# A nanobody against a ketosteroid isomerase-like protein

The target is a ketosteroid isomerase-like protein from Amycolatopsis.

Target sequence: MTANLEIDLENPDLTADPEIQNEVFMRAFNSGDGNIFNRLYREDAISNLSGGPLRGEERKQFIVDFIAKKPHLKSTVRSAWVAGDVSLVIVDFDLEVETEPGKRVTLHGSCTDVMRRGDDGKWAMVIDRPIADDMPQA

Starting nanobody: QVQLQESGGGLVQAGGSLRLSCAASGSTISEYVVGWYRQAPGKQREFVAISKRRGTKYAGSVKGRFTISRDNAKNTVYLQMNSLEPEDTAVYYCNVGTFVGPYWGQGTQVTVSA

Computed backbone of the complex, before any changes:
């Protein structure tokens, strides 16, 4: 049970535990502050949230702009593997997102997340790749 | 970010056929949900066809006449439209469903004359 887990979003650690990683991810995502969410990612991370790979400042700015629209995420761990300092986790998600001004839709899908343990012992996102199950309703 | 460009629209007589193409760039679309929608003058945009990772879905008014397909090597989605009717006249849009919602193309006009 991770519902009462104390999480430090100023200095986050996704850890190797997929349930803790999922909770940290959801809290940072649902904070509505993309600067907080960006802290989960390594500097060299690749994000596919936009539908294609983004890196560096373009990735960071995309995340700030998207999270500012206050999307809402629920996710559950489907599968997880850890090999040394690398982990791969598959989550099933439900996302409420604004697609046009004044219109919010819910979409369902899965995301493959890759995390890496850094020299400081903390785990951070390296690659994310969400895929929706169906077309979001307009 | 994914960008989409439709082509293949035009004027065709009733009973004729057209093949629409939607070329994608900025991402490989092979595992994403892709679709075709259309908008006739004075009407809301309506669903035509969707290709999911597994399976397809069609609007009742086009089932049996239209076929959505993909060419993953060309990163392209097609809509084969057969037995066209004047009521099929519309601007046709392709889209790709991503985590942040659908991305839309610019549209291609299809006009079916009696």
């Amino acid at each position: 049970m991770t519902a009462n887990l104390e999480i430090d979003l100023e200095n986050p650690d996704l850890t190797a535990d997929p349930e803790i990683q999922n909770e940290v991810f959801m809290r940072a995502f649902n904070s509505g502050d993309g600067n907080i969410f960006n802290r989960l990612y390594r500097e060299d991370a690749i994000s596919n949230l936009s539908g294609g790979p983004l890196r560096g400042e373009e990735r960071k700015q995309f995340i700030v702009d998207f999270i500012a629209k206050k999307p809402h995420l629920k996710s559950t761990v489907r599968s997880a593997w850890v090999a040394g300092d690398v982990s791969l986790v598959i989550v099933d998600f439900d996302l409420e997102v604004e697609t046009e001004p004044g219109k919010r839709v819910t979409l369902h899908g899965s995301c493959t997340d890759v995390m890496r343990r850094g020299d400081d012992g903390k785990w951070a996102m390296v690659i994310d790749r969400p895929i929706a199950d169906d077309m979001p309703q307009a | 970010q994914v960008q989409l460009q439709e082509s293949g629209g035009g004027l065709v007589q009733a009973g004729g056929s057209l093949r629409l193409s939607c070329a994608a760039s900025g991402s490989t679309i092979s595992e994403y949900v892709v679709g075709w929608y259309r908008q006739a003058p004075g009407k809301q945009r309506e669903f035509v066809a969707i290709s999911k990772r597994r399976g397809t879905k069609y609007a009742g008014s086009v089932k049996g006449r239209f076929t959505i397909s993909r060419d993953n090597a060309k990163n392209t989605v097609y809509l084969q439209m057969n037995s066209l009717e004047p009521e099929d006249t519309a601007v046709y849009y392709c889209n790709v469903g991503t985590f942040v919602g659908p991305y839309w193309g610019q549209g291609t006009q299809v006009t079916v004359s009696a």

Numbering runs sequentially along each chain, without an antibody scheme. All structures and binding effects here are computed, not measured.

The nanobody's CDR3 places F99 among the target's F29, L49, F66, F93, L95 and P130, with V100 alongside. On one flank, binder S27 and Y103 hydrogen-bond to the backbone of target G51 and S50, respectively. On the other, binder V33 and N95 touch target M135. Salt bridges join binder E31 to target R129 and binder K52 to target D134.

Each candidate mutates the reference, the best design so far, and is compared with it.

## CDR3 and the target's loops

Q: What does T98I do in CDR3?

A: Predicted affinity decreases sharply. Threonine touches target G51, and the greasier isoleucine also reaches L49 and S50. Meanwhile, binder F99 loses target F66 and binder V100 loses target S50, suggesting that the added contact disturbs the loop's tip.

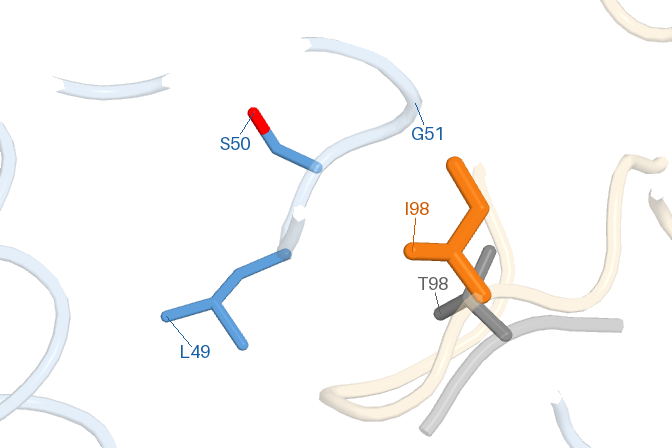
T98I beside target L49, S50 and G51, with the old side chain gray, the new one orange and target residues blue. In every panel, a dashed line is a polar contact in that particular model; only those that persist from model to model count as bonds in the text.

Q: What about G26M+K52H, in CDR1 and CDR2?

A: Predicted binding is reduced. Methionine reaches target G51, but histidine, shorter than lysine and mostly neutral, loses the salt bridge to target D134. Binder Y103 also loses its hydrogen bond. Either mutation could be responsible.

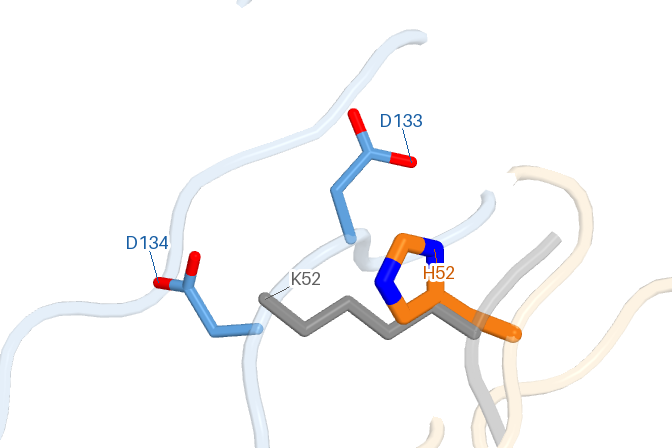
K52H with target D133 and D134.

Q: How does P102L fare, late in CDR3?

A: Predicted affinity decreases. Proline touches target P136, and leucine adds target T99 and M135, but binder V2, Y32 and T98 lose contacts. Proline's rigid ring may help shape the loop.

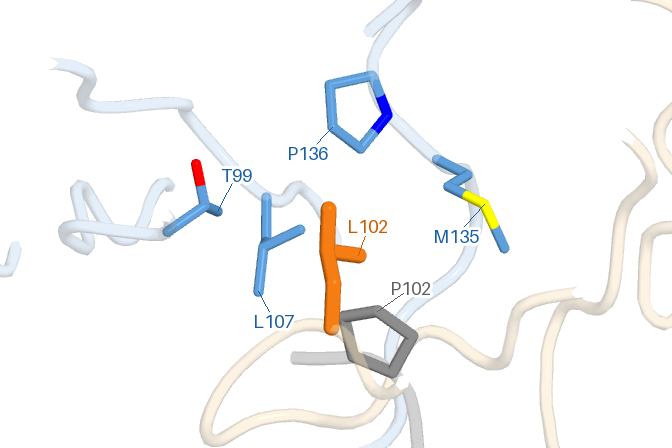
P102L with target T99, L107, M135 and P136.

Q: And V96Y, near the start of CDR3?

A: Predicted binding is essentially unchanged. Valine only grazes target M135. Tyrosine lies against target G51 and hydrogen-bonds to its backbone, while binder V2 loses that residue, perhaps an even trade. The starting design remains the reference.

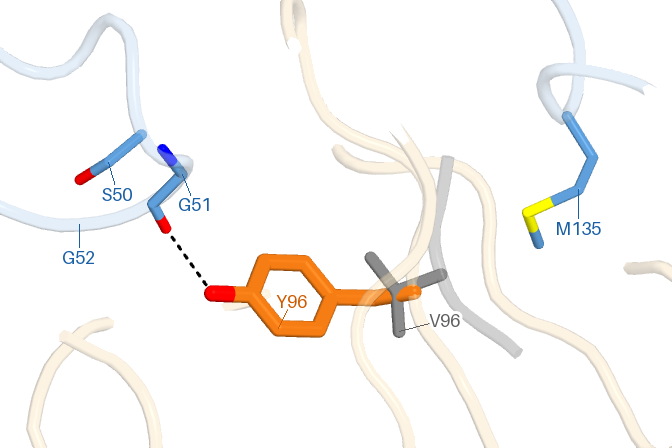
V96Y with target S50, G51, G52 and M135.

## The CDR3 tip and its surroundings

Q: What happens with V100S?

A: Predicted binding is improved, and this candidate becomes the reference. Valine touches target S50, F62 and F66. Serine keeps both aromatic contacts and hydrogen-bonds to the backbone of target L49, including a backbone-to-backbone bond. Its small, polar side chain probably lets the two chains pair closely.

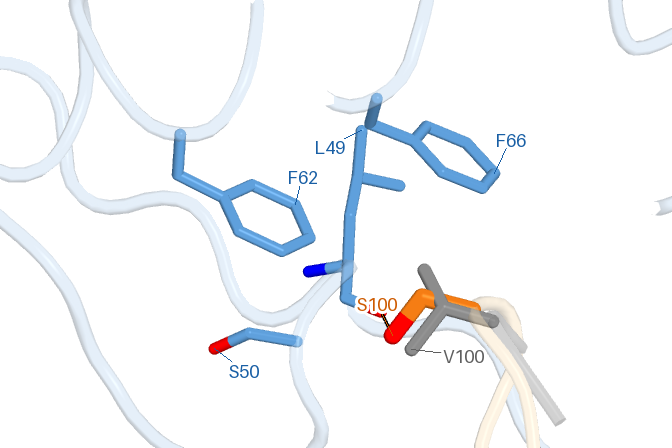
V100S with target L49, S50, F62 and F66.

Q: What does P102L do with S100 in place?

A: There is a large decrease in predicted affinity. Leucine keeps target P136 and adds M135, but binder Y32 again loses target I131, and binder Y103 no longer rests against target S50. Proline is favored in both backgrounds.

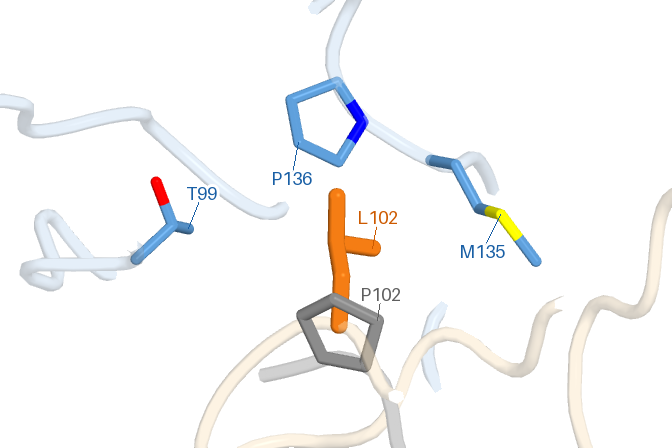
P102L with target T99, M135 and P136.

Q: What about S100D?

A: Predicted binding is greatly reduced. The complex cannot be modelled reliably, so the new contacts are unknown. Serine sits against target F62, F66 and the L49 backbone, where burying a negative charge would probably be costly.

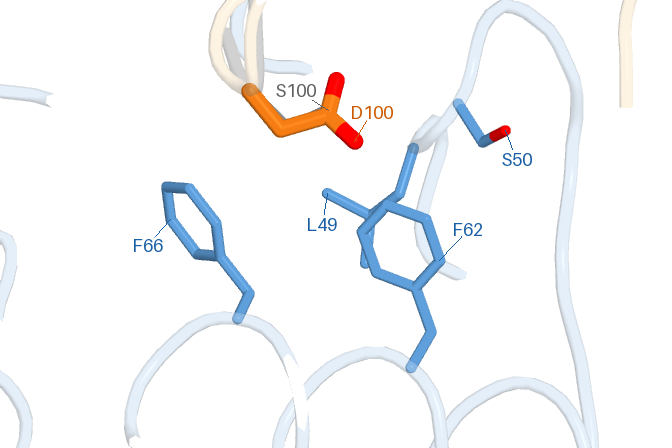
S100D with target L49, S50, F62 and F66.

Q: How does Y32Q+T98I fare, spanning CDR1 and CDR3?

A: Predicted affinity decreases steeply, and the binder's placement becomes uncertain. In the reference, both positions touch target G51, and tyrosine also meets target I131. Glutamine lacks that broad aromatic surface, but its effect cannot be separated from isoleucine's.

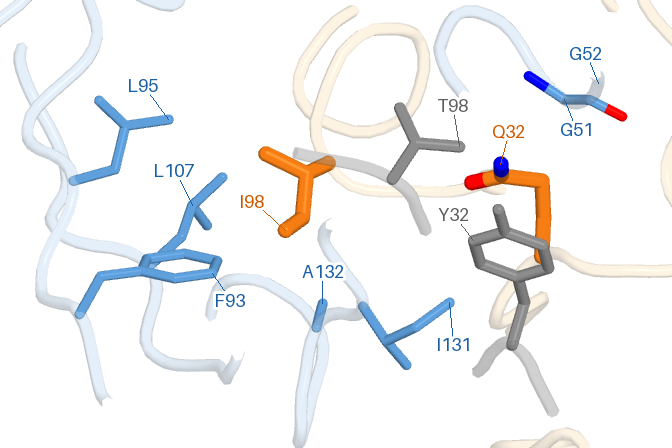
Y32Q+T98I with target G51, G52, I131 and A132.

Q: What follows from F99M+S100T?

A: A large decrease in predicted affinity. Methionine keeps target F93, L95 and P130 but loses F29, L49, F66 and L73, apparently filling the pocket less fully than the ring. Threonine keeps target F62 and F66 without serine's hydrogen bonds to L49. Both losses may matter.

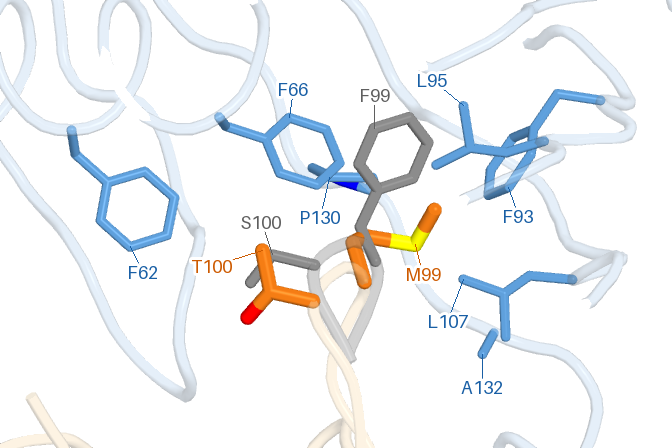
F99M+S100T with target F62, F66, F93, L95 and P130.

## Around target D134, M135 and P136

Q: What does K52R+G101D do, in CDR2 and CDR3?

A: Predicted binding is much reduced, and no trustworthy arrangement emerges. Arginine could in principle keep lysine's salt bridge to target D134. Aspartate puts charge and stiffness where glycine only brushes target P136. Neither mutation is tested alone.

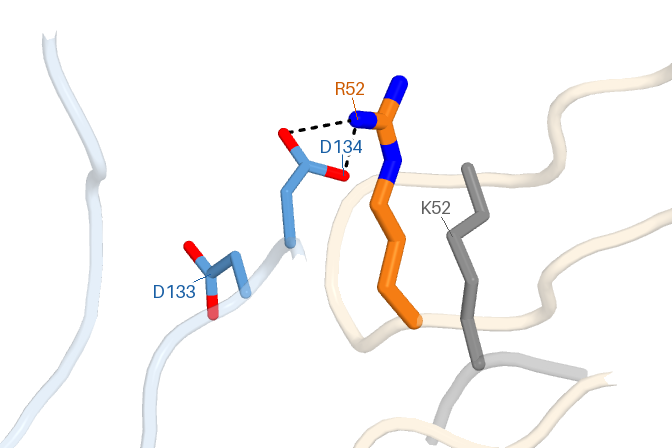
K52R with target D133 and D134.

Q: And G97D+F99L, both in CDR3?

A: Predicted affinity decreases greatly, leaving the binding geometry unresolved. Aspartate introduces charge where glycine skims the nonpolar target M135 and P136, while leucine offers the hydrophobic pocket less surface than phenylalanine. Either could be the cause.

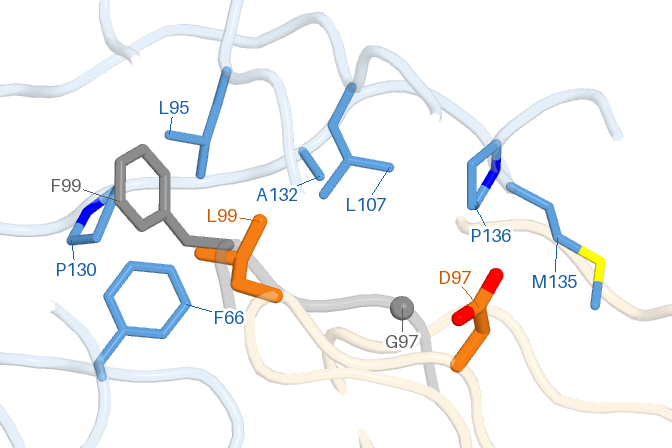
G97D+F99L with target F66, L95, P130, M135 and P136.

Q: How about G26L+N95R, in CDR1 and CDR3?

A: Predicted binding is strongly reduced. Leucine, like glycine, hardly meets the target. Arginine keeps asparagine's contact with target M135 and adds a hydrogen bond to the P136 backbone, while binder R53 loses target I131. These changes do not explain so large a drop.

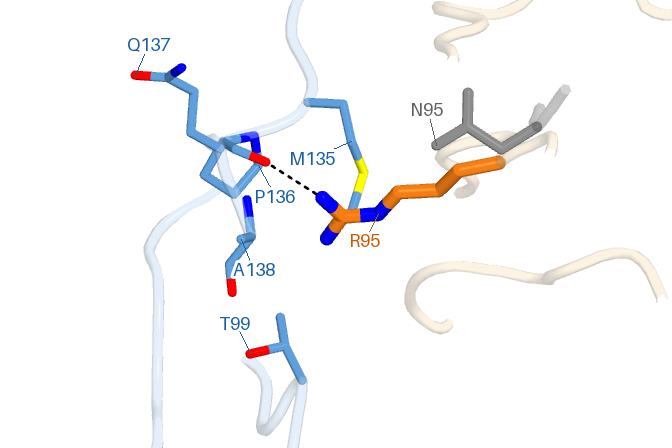
N95R with target T99, M135, P136, Q137 and A138.

## The G51 edge and the central pocket

Q: What happens with S27I+T98I, in CDR1 and CDR3?

A: Predicted affinity decreases sharply, and the binder shifts. Both original residues meet target G51, serine through a hydrogen bond. Now I27 touches target T99, and I98 touches target V97 and L107. Binder Y103's hydrogen bond goes too. Removing polar anchors may let the nanobody slide.

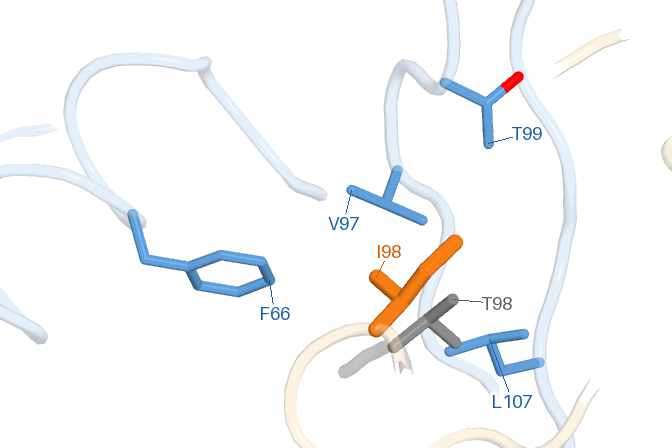
T98I with target F66, V97, T99 and L107, the old binder overlaid on the new pose.

Q: What about G97A+T98I, side by side in CDR3?

A: Predicted affinity increases, making this the reference. Alanine rests against target M135, which glycine only grazes. Isoleucine keeps target G51 and adds S50, although binder Y103 loses some contact there. Every earlier candidate with T98I fares badly, so alanine may steady the loop enough to accommodate it. G97A is never tested alone, however, and the credit belongs to the pair.

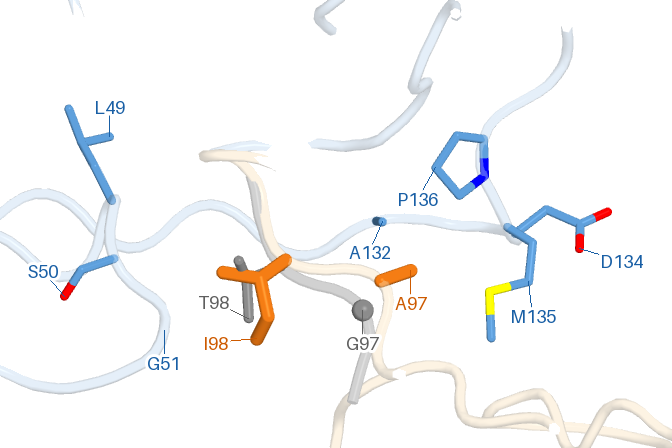
G97A+T98I with target L49, S50, G51, M135 and P136.

Q: How does G35L+F99W fare, in CDR1 and CDR3?

A: Predicted binding is greatly reduced, with no dependable model of the complex. Tryptophan may overfill the pocket that holds phenylalanine, or leucine may crowd target M135, which glycine just brushes.

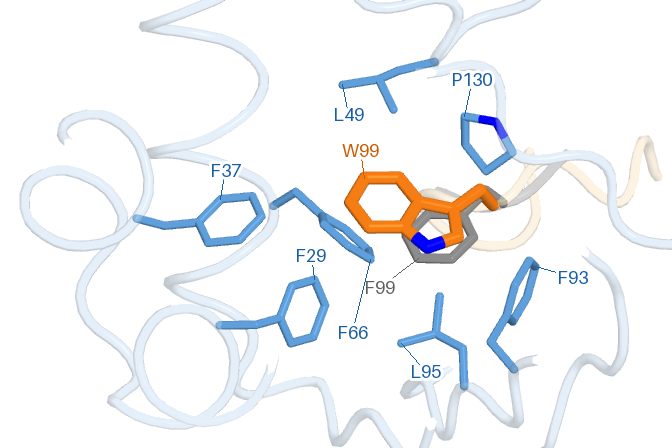
F99W with target F29, L49, F66, F93, L95 and P130.

Q: What does G26I do in CDR1?

A: Predicted affinity stays about level, and the reference stands. Both residues merely skim target G51 and G52, so the extra hydrophobic surface seems to find little use.

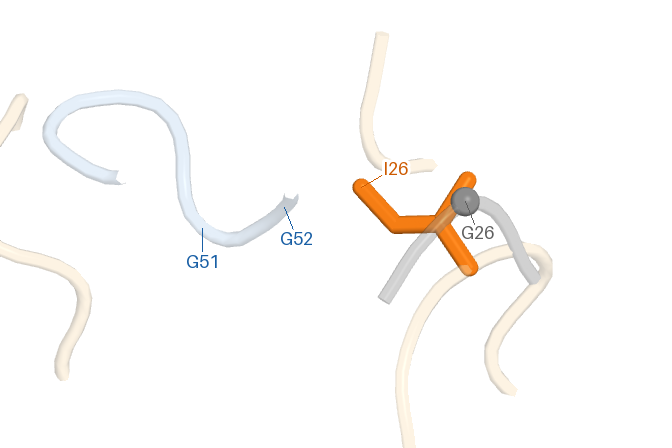
G26I with target G51 and G52.

Q: And E31D, also in CDR1?

A: Predicted binding is effectively unchanged, so glutamate stays. The shorter aspartate still forms the salt bridge with target R129, suggesting that either length serves.

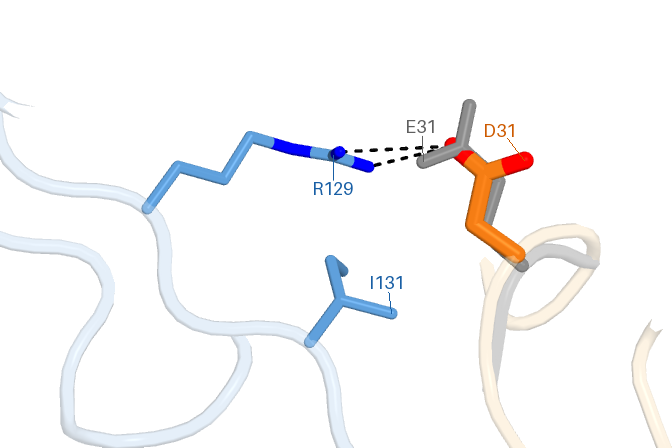
E31D with target R129 and I131.

Q: What follows from I98K+S100T in CDR3?

A: Predicted affinity decreases substantially. Lysine hydrogen-bonds to the backbone of target G51 but gives up isoleucine's contact with target S50. Threonine again lacks serine's hydrogen bonds to target L49, perhaps because its branched side chain, like valine's, hinders a close approach. The two effects cannot be separated.

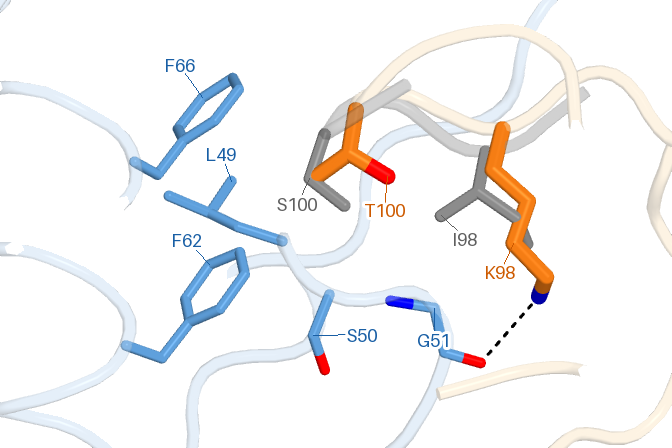
I98K+S100T with target L49, S50, G51, F62 and F66.

## The whole interface

The best design carries G97A+T98I+V100S. Its predicted binding is greatly improved over the start, and its interface is modelled with confidence.

Final nanobody: QVQLQESGGGLVQAGGSLRLSCAASGSTISEYVVGWYRQAPGKQREFVAISKRRGTKYAGSVKGRFTISRDNAKNTVYLQMNSLEPEDTAVYYCNVAIFSGPYWGQGTQVTVSA

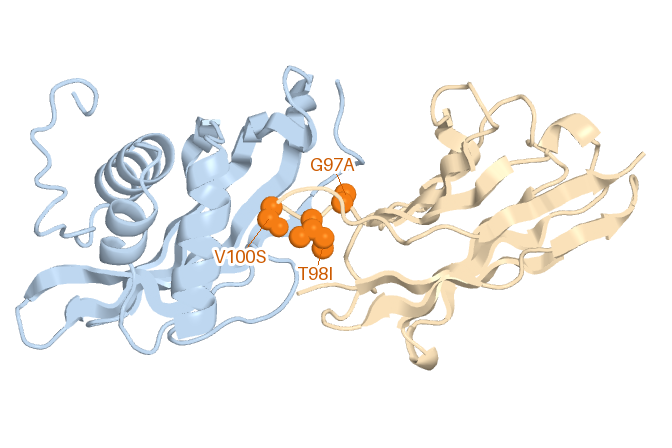
The final complex, with the target pale blue, the binder pale orange and side chains that differ from the start as orange spheres.

The predictions favor phenylalanine at binder position 99, filling the pocket of target F29, L49, F66, L73, F93, L95 and P130. Its replacements all fare badly, though each comes with a second mutation. Position 100 favors small, neutral serine, paired with the target's L49 backbone. Alanine at 97 and isoleucine at 98 are favored together, against target M135 and the S50–G51 edge, and proline is preferred to leucine at 102.

Around this core, the predictions favor keeping an acid at binder position 31 for target R129, lysine at 52 for target D134, and the backbone contacts made by binder S27, Y32 and Y103, though the evidence for these is less direct. They argue against aspartate at 100 and T98I without A97, and, more tentatively, against charge elsewhere in CDR3. Extra contacts alone are a poor guide, since several larger side chains touch more of the target while their neighbours lose hold and predicted affinity decreases.